# Mutating a nanobody against a Muldoonvirus DUF7320 protein

A phenylalanine near the C-terminus of the target, a DUF7320 domain-containing protein from Muldoonvirus, offered an aromatic ring among the largely polar strands of the binding site. All structures and binding outcomes here were computed, not measured.

Target: MITDKSFTIEEFAQKSNQLIQEVVKRMNERNERVTIQVERTGFAQYDIIAQEQGFTYGVTISRQKDGRVTTNRFYGA

Starting nanobody, numbered sequentially: QVQLQESGGGLVQAGGSLRLSCAASGHSISDLSMGWFRQAPGKEREFVGAIRAIGGFISYADSVKDRFTISRDNAKNTVYLEMNNLKPEDTAVYYCAASKNPRRMVYNPEDADYWGQGTQVTVSS

Predicted starting complex, target first:
Amino acid sequence: MITDKSFTIEEFAQKSNQLIQEVVKRMNERNERVTIQVERTGFAQYDIIAQEQGFTYGVTISRQKDGRVTTNRFYGA
Amino acid sequence: QVQLQESGGGLVQAGGSLRLSCAASGHSISDLSMGWFRQAPGKEREFVGAIRAIGGFISYADSVKDRFTISRDNAKNTVYLEMNNLKPEDTAVYYCAASKNPRRMVYNPEDADYWGQGTQVTVSS
Repeated sequence: MITDKSFTIEEFAQKSNQLIQEVVKRMNERNERVTIQVERTGFAQYDIIAQEQGFTYGVTISRQKDGRVTTNRFYGA
Repeated sequence: QVQLQESGGGLVQAGGSLRLSCAASGHSISDLSMGWFRQAPGKEREFVGAIRAIGGFISYADSVKDRFTISRDNAKNTVYLEMNNLKPEDTAVYYCAASKNPRRMVYNPEDADYWGQGTQVTVSS
């Protein structure tokens, strides 16, 4: 997902917090026993990592240089 | 000091398959987060897929999901992009990219520290 709005760094901090809470809520709704971690993986990048009985997946939230916000899904072990 | 070299591009008919290779030197790919990008004529460079060093997390662009597969071979210090069911719209120069941050998914060009020279893939109809 890419937004049309350009965010300042301060606006991104608020926007990322909102997006993190929305993603966490959806992950918990799918499975009450999911373990969720949030990691900051760059200046303007966060990973929301879910683990379900050894299966790992998640969402990355990023701010691009033009200030737009993207989300990307990932999968792993 | 880290150098990336793509290979395996070429001409293929629609519905065909190709496997691209990205050989790294100067650093172990076990510590590199890797990404694949492509650029078609007249278009901007776009994300194709990524594999993170720590945890091995993998992500694909929606347009290639279920058709393309990223893998790595640490012994050969090489990352692969297996492309199946190729379409004319997959025609592009494909670039390998890397970040020295093993926890950073390489989704955008600014996420990468190193780039390969690119390899041309042409899919004829």

The binder met the target through CDR2 and CDR3. Each mutant was built on the best design so far and compared with it.

## R to N at position 103, E to D at position 110

In CDR3, R103 formed a salt bridge with target E39, while E110 contacted target K65 and hydrogen-bonded to its backbone. Predicted binding was unchanged, and neither mutation was kept. D110 preserved both contacts and N103 only grazed target T41 and D47, suggesting that the salt bridge was dispensable.

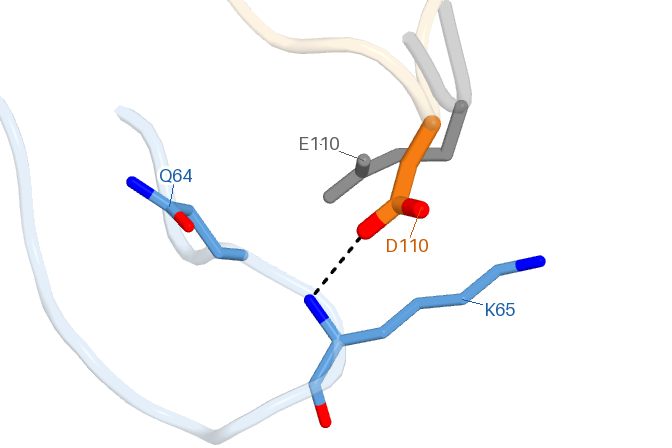
E to D at position 110 near Q64 and K65, with the old side chain gray, the new orange and target residues blue. Each close-up shows one of several predicted models, with close polar atoms joined by dashes; the discussion ignores those that don't recur across predictions.

## F to E at position 57, S to N at position 59

In CDR2, F57 rested against target I49, T56 and F74, while S59 touched F74 and hydrogen-bonded to the target R73 backbone. The pair brought a large predicted loss and was discarded. No reliable pose emerged. Charge on this nonpolar patch was a plausible cause, though N59 may have contributed.

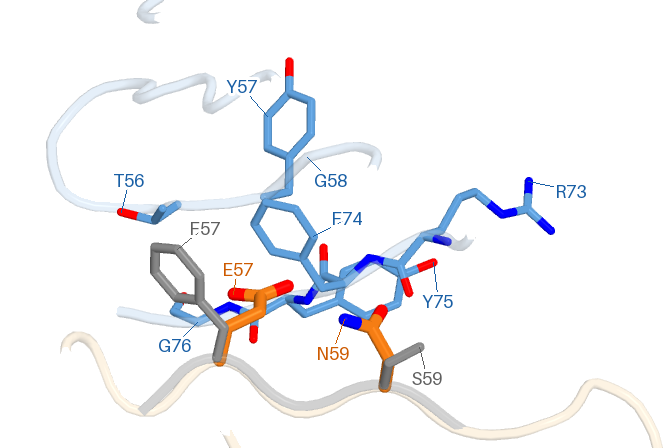
F to E at position 57 and S to N at position 59, overlaid on the earlier pose near target T56, R73 and F74.

## R to W at position 103, N to H at position 108

R103 paired with target E39, and N108, also in CDR3, hydrogen-bonded to target Q64. Predicted binding was reduced, so the starting design stayed. W103 hardly reached the target, H108 bonded to target Q64 and T70, and binder R104 gained contact with target Q45. The two mutations' effects could not be separated.

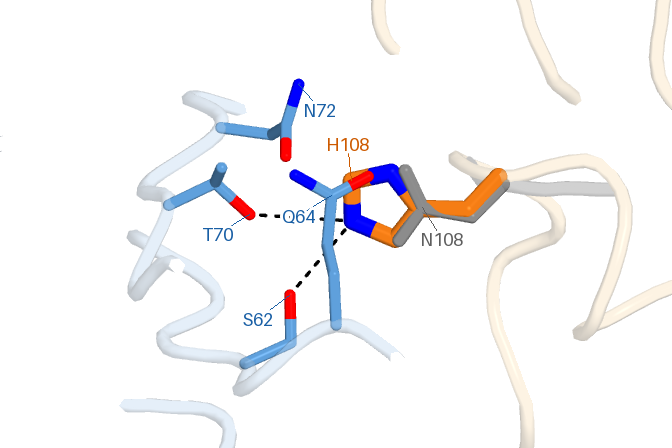
N to H at position 108 near target Q64 and T70.

## I to R at position 58

I58 in CDR2 made a backbone-to-backbone hydrogen bond with target Y75. The mutation left predicted binding unchanged and was not adopted. R58 kept the bond, which needs no particular side chain, and leaned on Y75 without evident benefit.

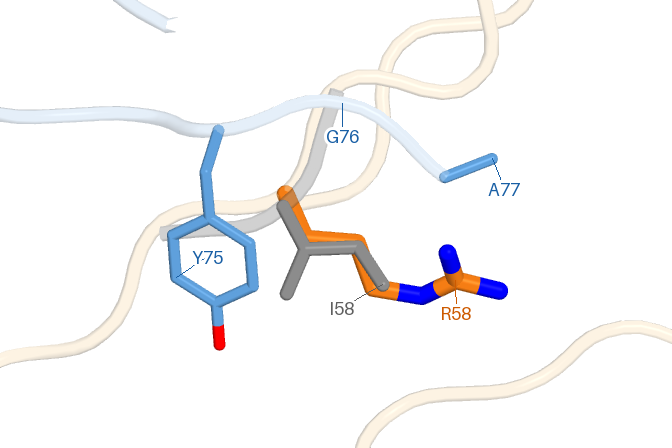
I to R at position 58 near target Y75 and G76.

## Y to D at position 107

Y107 in CDR3 lay against target T60 and N72 and hydrogen-bonded to T60. A predicted loss ruled this mutant out. Its pose was uncertain, but a short, charged side chain probably could not replace the ring's packing and reach.

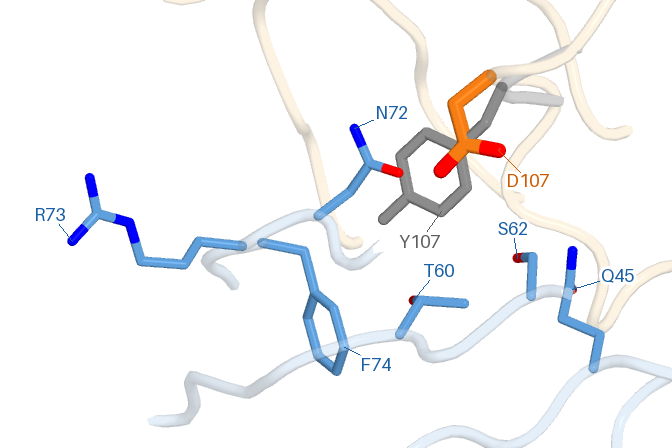
Y to D at position 107, overlaid on the earlier pose near target T60 and N72.

## G to M at position 56, I to E at position 58

G56 in CDR2 brushed target Y75, whose backbone paired with I58. Predicted binding was reduced, and both mutations were dropped. Without a dependable pose, lost glycine flexibility and added negative charge both remained possible causes.

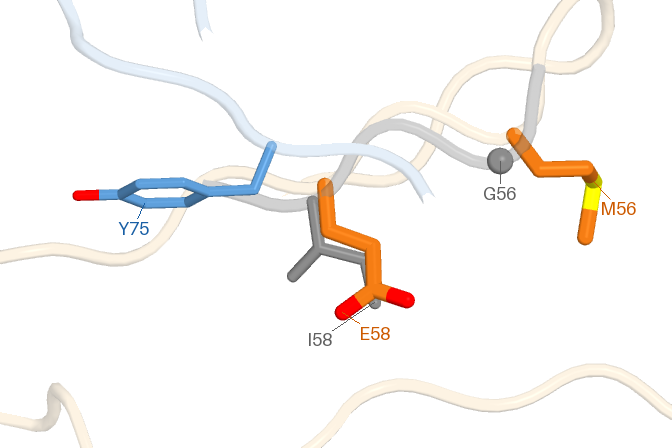
G to M at position 56 and I to E at position 58 near target Y75.

## F to E at position 57, Y to F at position 107

F57 covered the patch around target F74, and Y107 bonded to target T60. Predicted binding was greatly reduced, and the mutant was rejected. It could not be placed confidently. E57 now featured in two large losses, although removing the tyrosine hydroxyl could also have mattered.

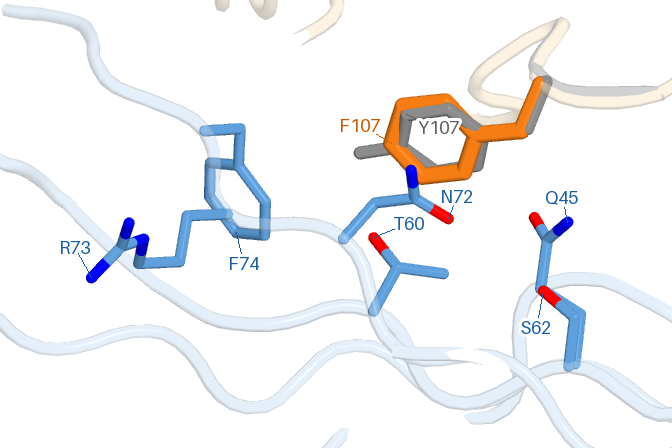
Y to F at position 107, overlaid on the earlier pose near target T60 and N72.

## S to T at position 28, R to K at position 103

S28 in CDR1 had no consistent target contact, while R103 paired with target E39. A predicted gain made this the best design so far. T28 made no lasting contact either, K103 only skimmed target E39, T41, Q45 and D47, and binder E110 gained contact with target Q64. These changes did not clearly explain the gain.

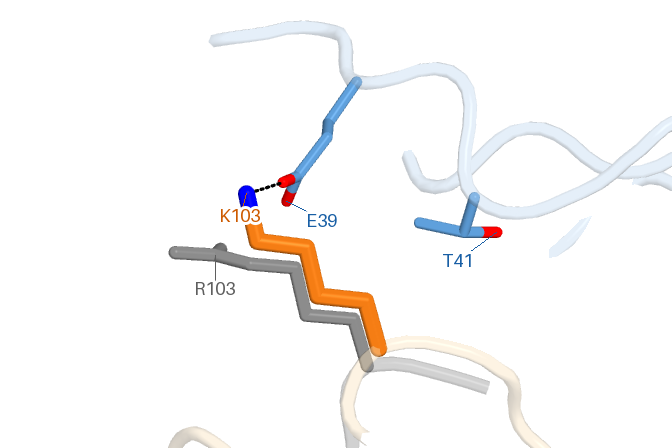
R to K at position 103 near target E39 and T41.

## K to F at position 103

K103 sat loosely beside target E39 and D47. The mutation reduced predicted binding, so lysine stayed. F103 made only glancing contact with target T41 and D47. Together with the earlier tryptophan mutant, this suggested that bulky rings suited this polar, acidic surface poorly.

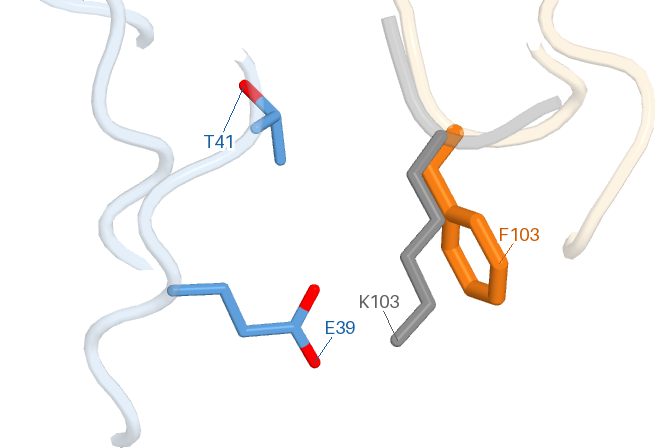
K to F at position 103 near target E39 and T41.

## G to Y at position 55, I to L at position 58

G55 in CDR2 grazed target A77, while I58 touched and backbone-paired with target Y75. The result was a predicted loss, and neither mutation was retained. L58 preserved both interactions and Y55 found no stable partner. Replacing glycine may have strained the loop, but leucine could not be excluded.

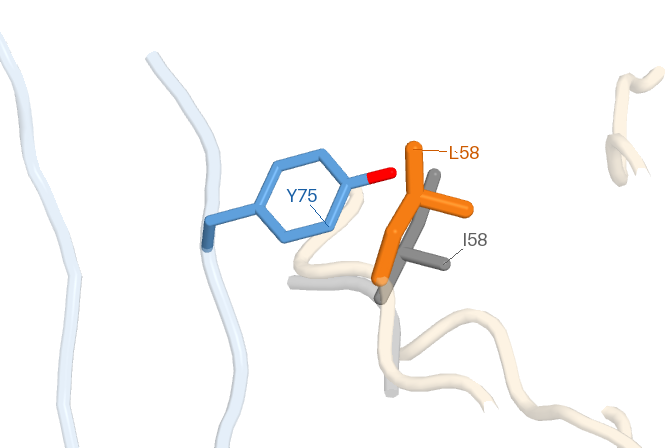
I to L at position 58 near target Y75.

## F to Y at position 57

F57 contacted target I49, T56 and F74. Predicted binding was unchanged, and phenylalanine remained. Y57 touched the same residues, suggesting that the ring mattered more than the hydroxyl. A salt bridge between binder D62 and target R73 disappeared.

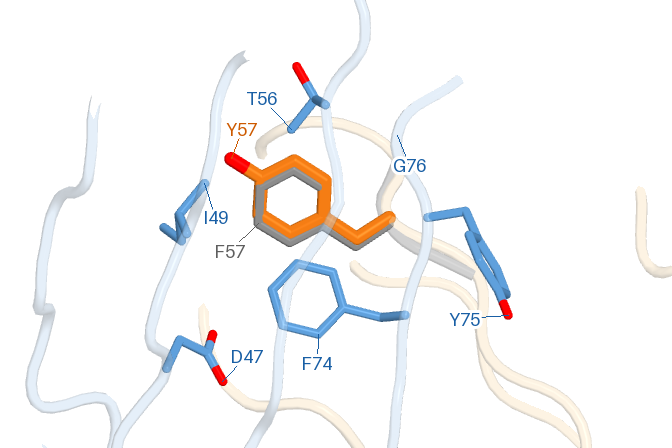
F to Y at position 57 near target I49, T56 and F74.

## N to T at position 108, D to E at position 111

N108 bonded to target Q64, while D111 in CDR3 scarcely reached target Q45. Predicted binding was reduced, and the pair was set aside. E111 gained a hydrogen bond to Q45, but T108 nearly lost Q64. Binder M105 lost its bond to Q45, and binder E110 its contacts with target Q64 and the K65 backbone. These losses apparently outweighed the new bond.

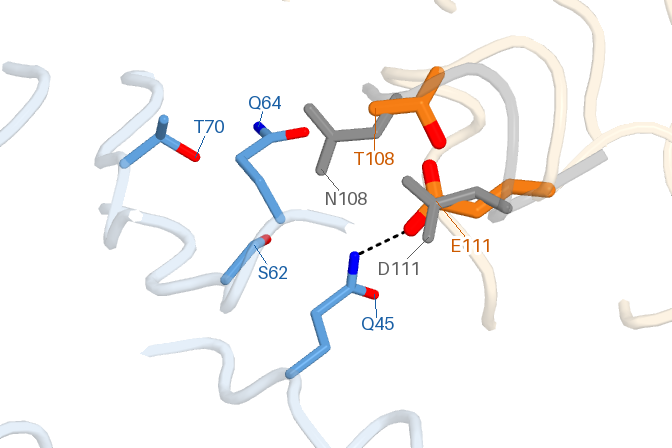
N to T at position 108 and D to E at position 111 near target Q45 and Q64.

## N to H at position 108

N108 packed against and bonded to target Q64. Predicted binding was improved, and H108 was carried forward. It lay against target Q64 and T70 and hydrogen-bonded to target S62 and T70, so its polar ring probably engaged more of this surface. This also pointed to W103 as the earlier liability, although the background differed.

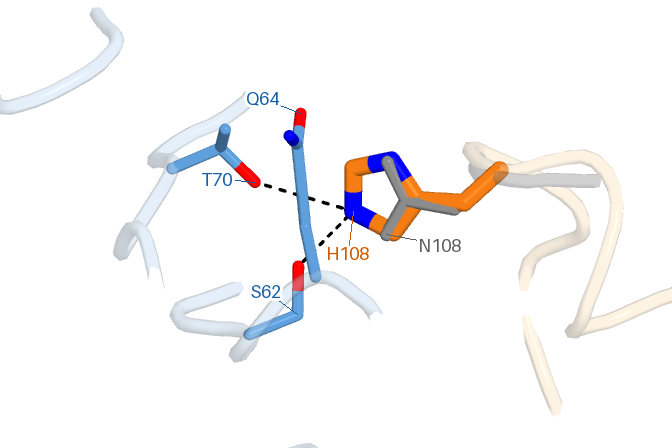
N to H at position 108 near target S62, Q64 and T70.

## I to V at position 58

I58 was backbone-paired with target Y75. The mutant showed a predicted loss, so isoleucine stayed. V58 kept the bond and touched Y75, leaving the loss unexplained by the contacts.

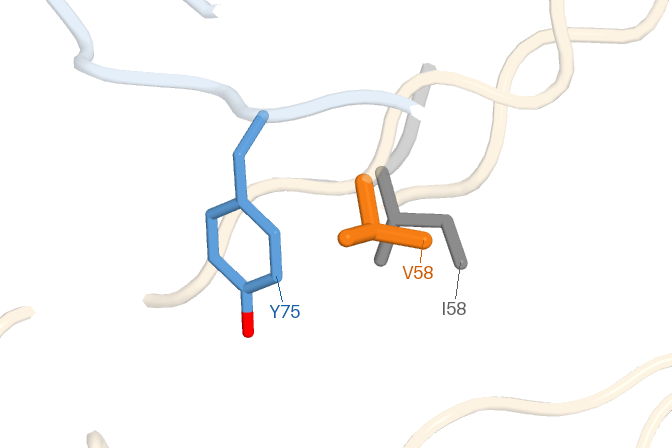
I to V at position 58 near target Y75.

## L to Y at position 32, M to F at position 105

L32 in CDR1 had no regular target contact, while M105 in CDR3 made a backbone hydrogen bond to target Q45. The pair gave a predicted gain and became the best design so far. F105 kept the bond and settled against target D47 and F74, and binder F57 reached target G76. Added aromatic packing was a plausible reason, but Y32, still without steady contact, may have helped indirectly.

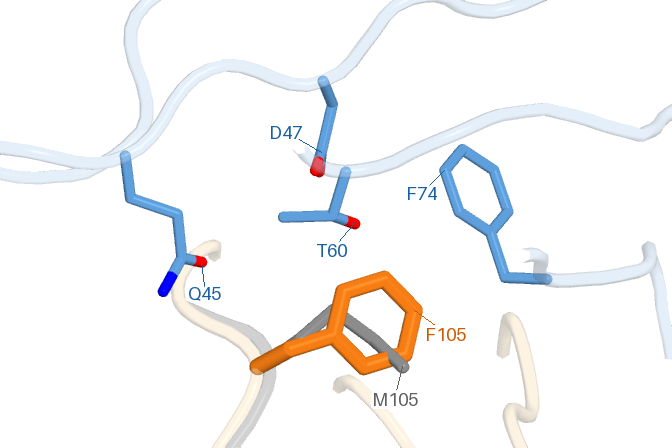
M to F at position 105 near target Q45, D47 and F74.

## I to H at position 58, Y to S at position 107

I58 paired with target Y75, and Y107 covered target T60 and N72. A large predicted loss followed, and both mutations were discarded. No trustworthy pose was found. Losing the ring at position 107 again looked costly, though H58 was never tested alone.

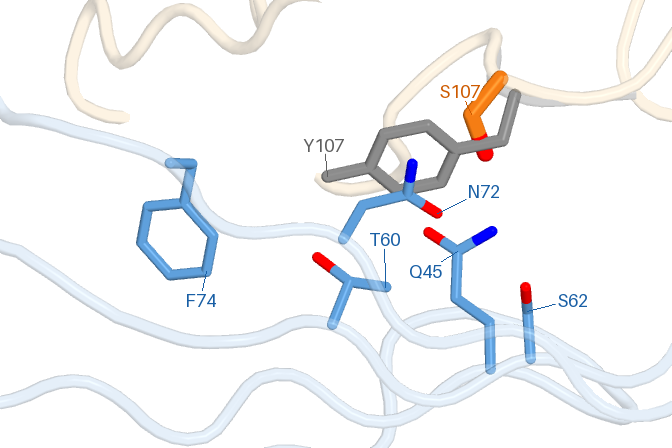
Y to S at position 107, overlaid on the earlier pose near target T60 and N72.

## F to I at position 57

F57 now spanned target I49, T56, F74 and G76. Predicted binding was sharply reduced, so F57 stayed. I57 touched target T56, F74 and Y75 but missed I49 and G76. The patch apparently needed a broad, flat ring, since hydrophobicity alone fell short.

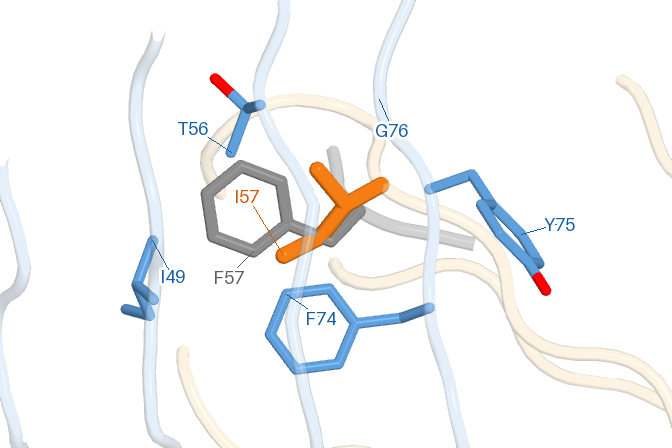
F to I at position 57 near target I49, T56 and F74.

## F to Y at position 105

F105 lay against target D47 and F74 and bonded to target Q45. Predicted binding was reduced, and the mutation was not kept. Y105 added a hydrogen bond to D47 and packing against Q45, while binder R104 gained contacts with target F43 and Q45. However, binder F57 traded target I49 for Y75, so the hydroxyl may have disturbed neighboring packing.

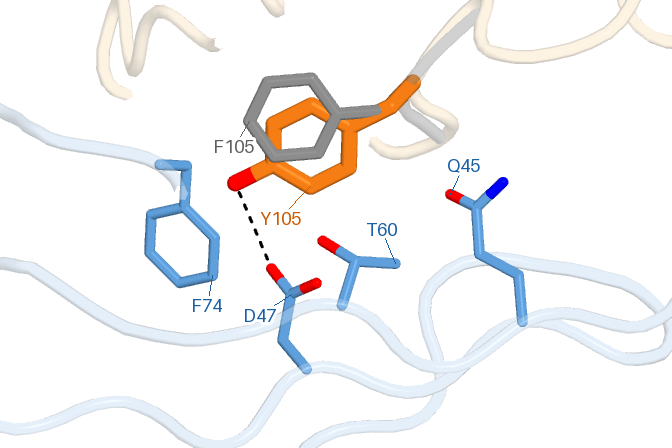
F to Y at position 105 near target D47 and F74.

## The resulting design

The best design overall carried T28, Y32, K103, F105 and H108. Its predicted binding was greatly improved over the start, and its modelled interface was confident.

Final nanobody: QVQLQESGGGLVQAGGSLRLSCAASGHTISDYSMGWFRQAPGKEREFVGAIRAIGGFISYADSVKDRFTISRDNAKNTVYLEMNNLKPEDTAVYYCAASKNPKRFVYHPEDADYWGQGTQVTVSS

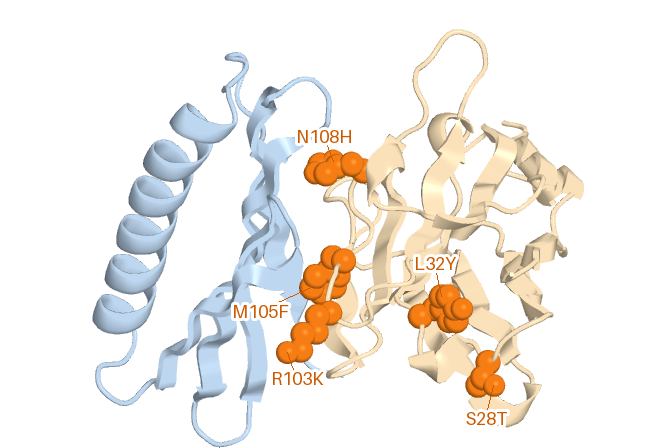
The final complex, with the target pale blue, the binder pale orange and mutated side chains as orange spheres.

## What the target wants from a binder

The predictions favored aromatic rings around target F74: F or Y at binder position 57, and F rather than Y at 105. They also favored Y107 over target T60 and N72, and a polar ring, H108, among target S62, Q64 and T70. Around these, binder R52 paired with target D47, and binder I58, S59 and E110 bonded to the target backbone. Position 58 accepted I or R, while position 103 suited a flexible, polar side chain such as K and needed no salt bridge.

The predictions disfavored non-aromatic residues at 57 and 107, bulky rings at 103 and valine at 58. Replacing G55 or G56 looked risky, although neither was tested alone. Extra hydrogen bonds brought no predicted gain when established contacts were lost with them.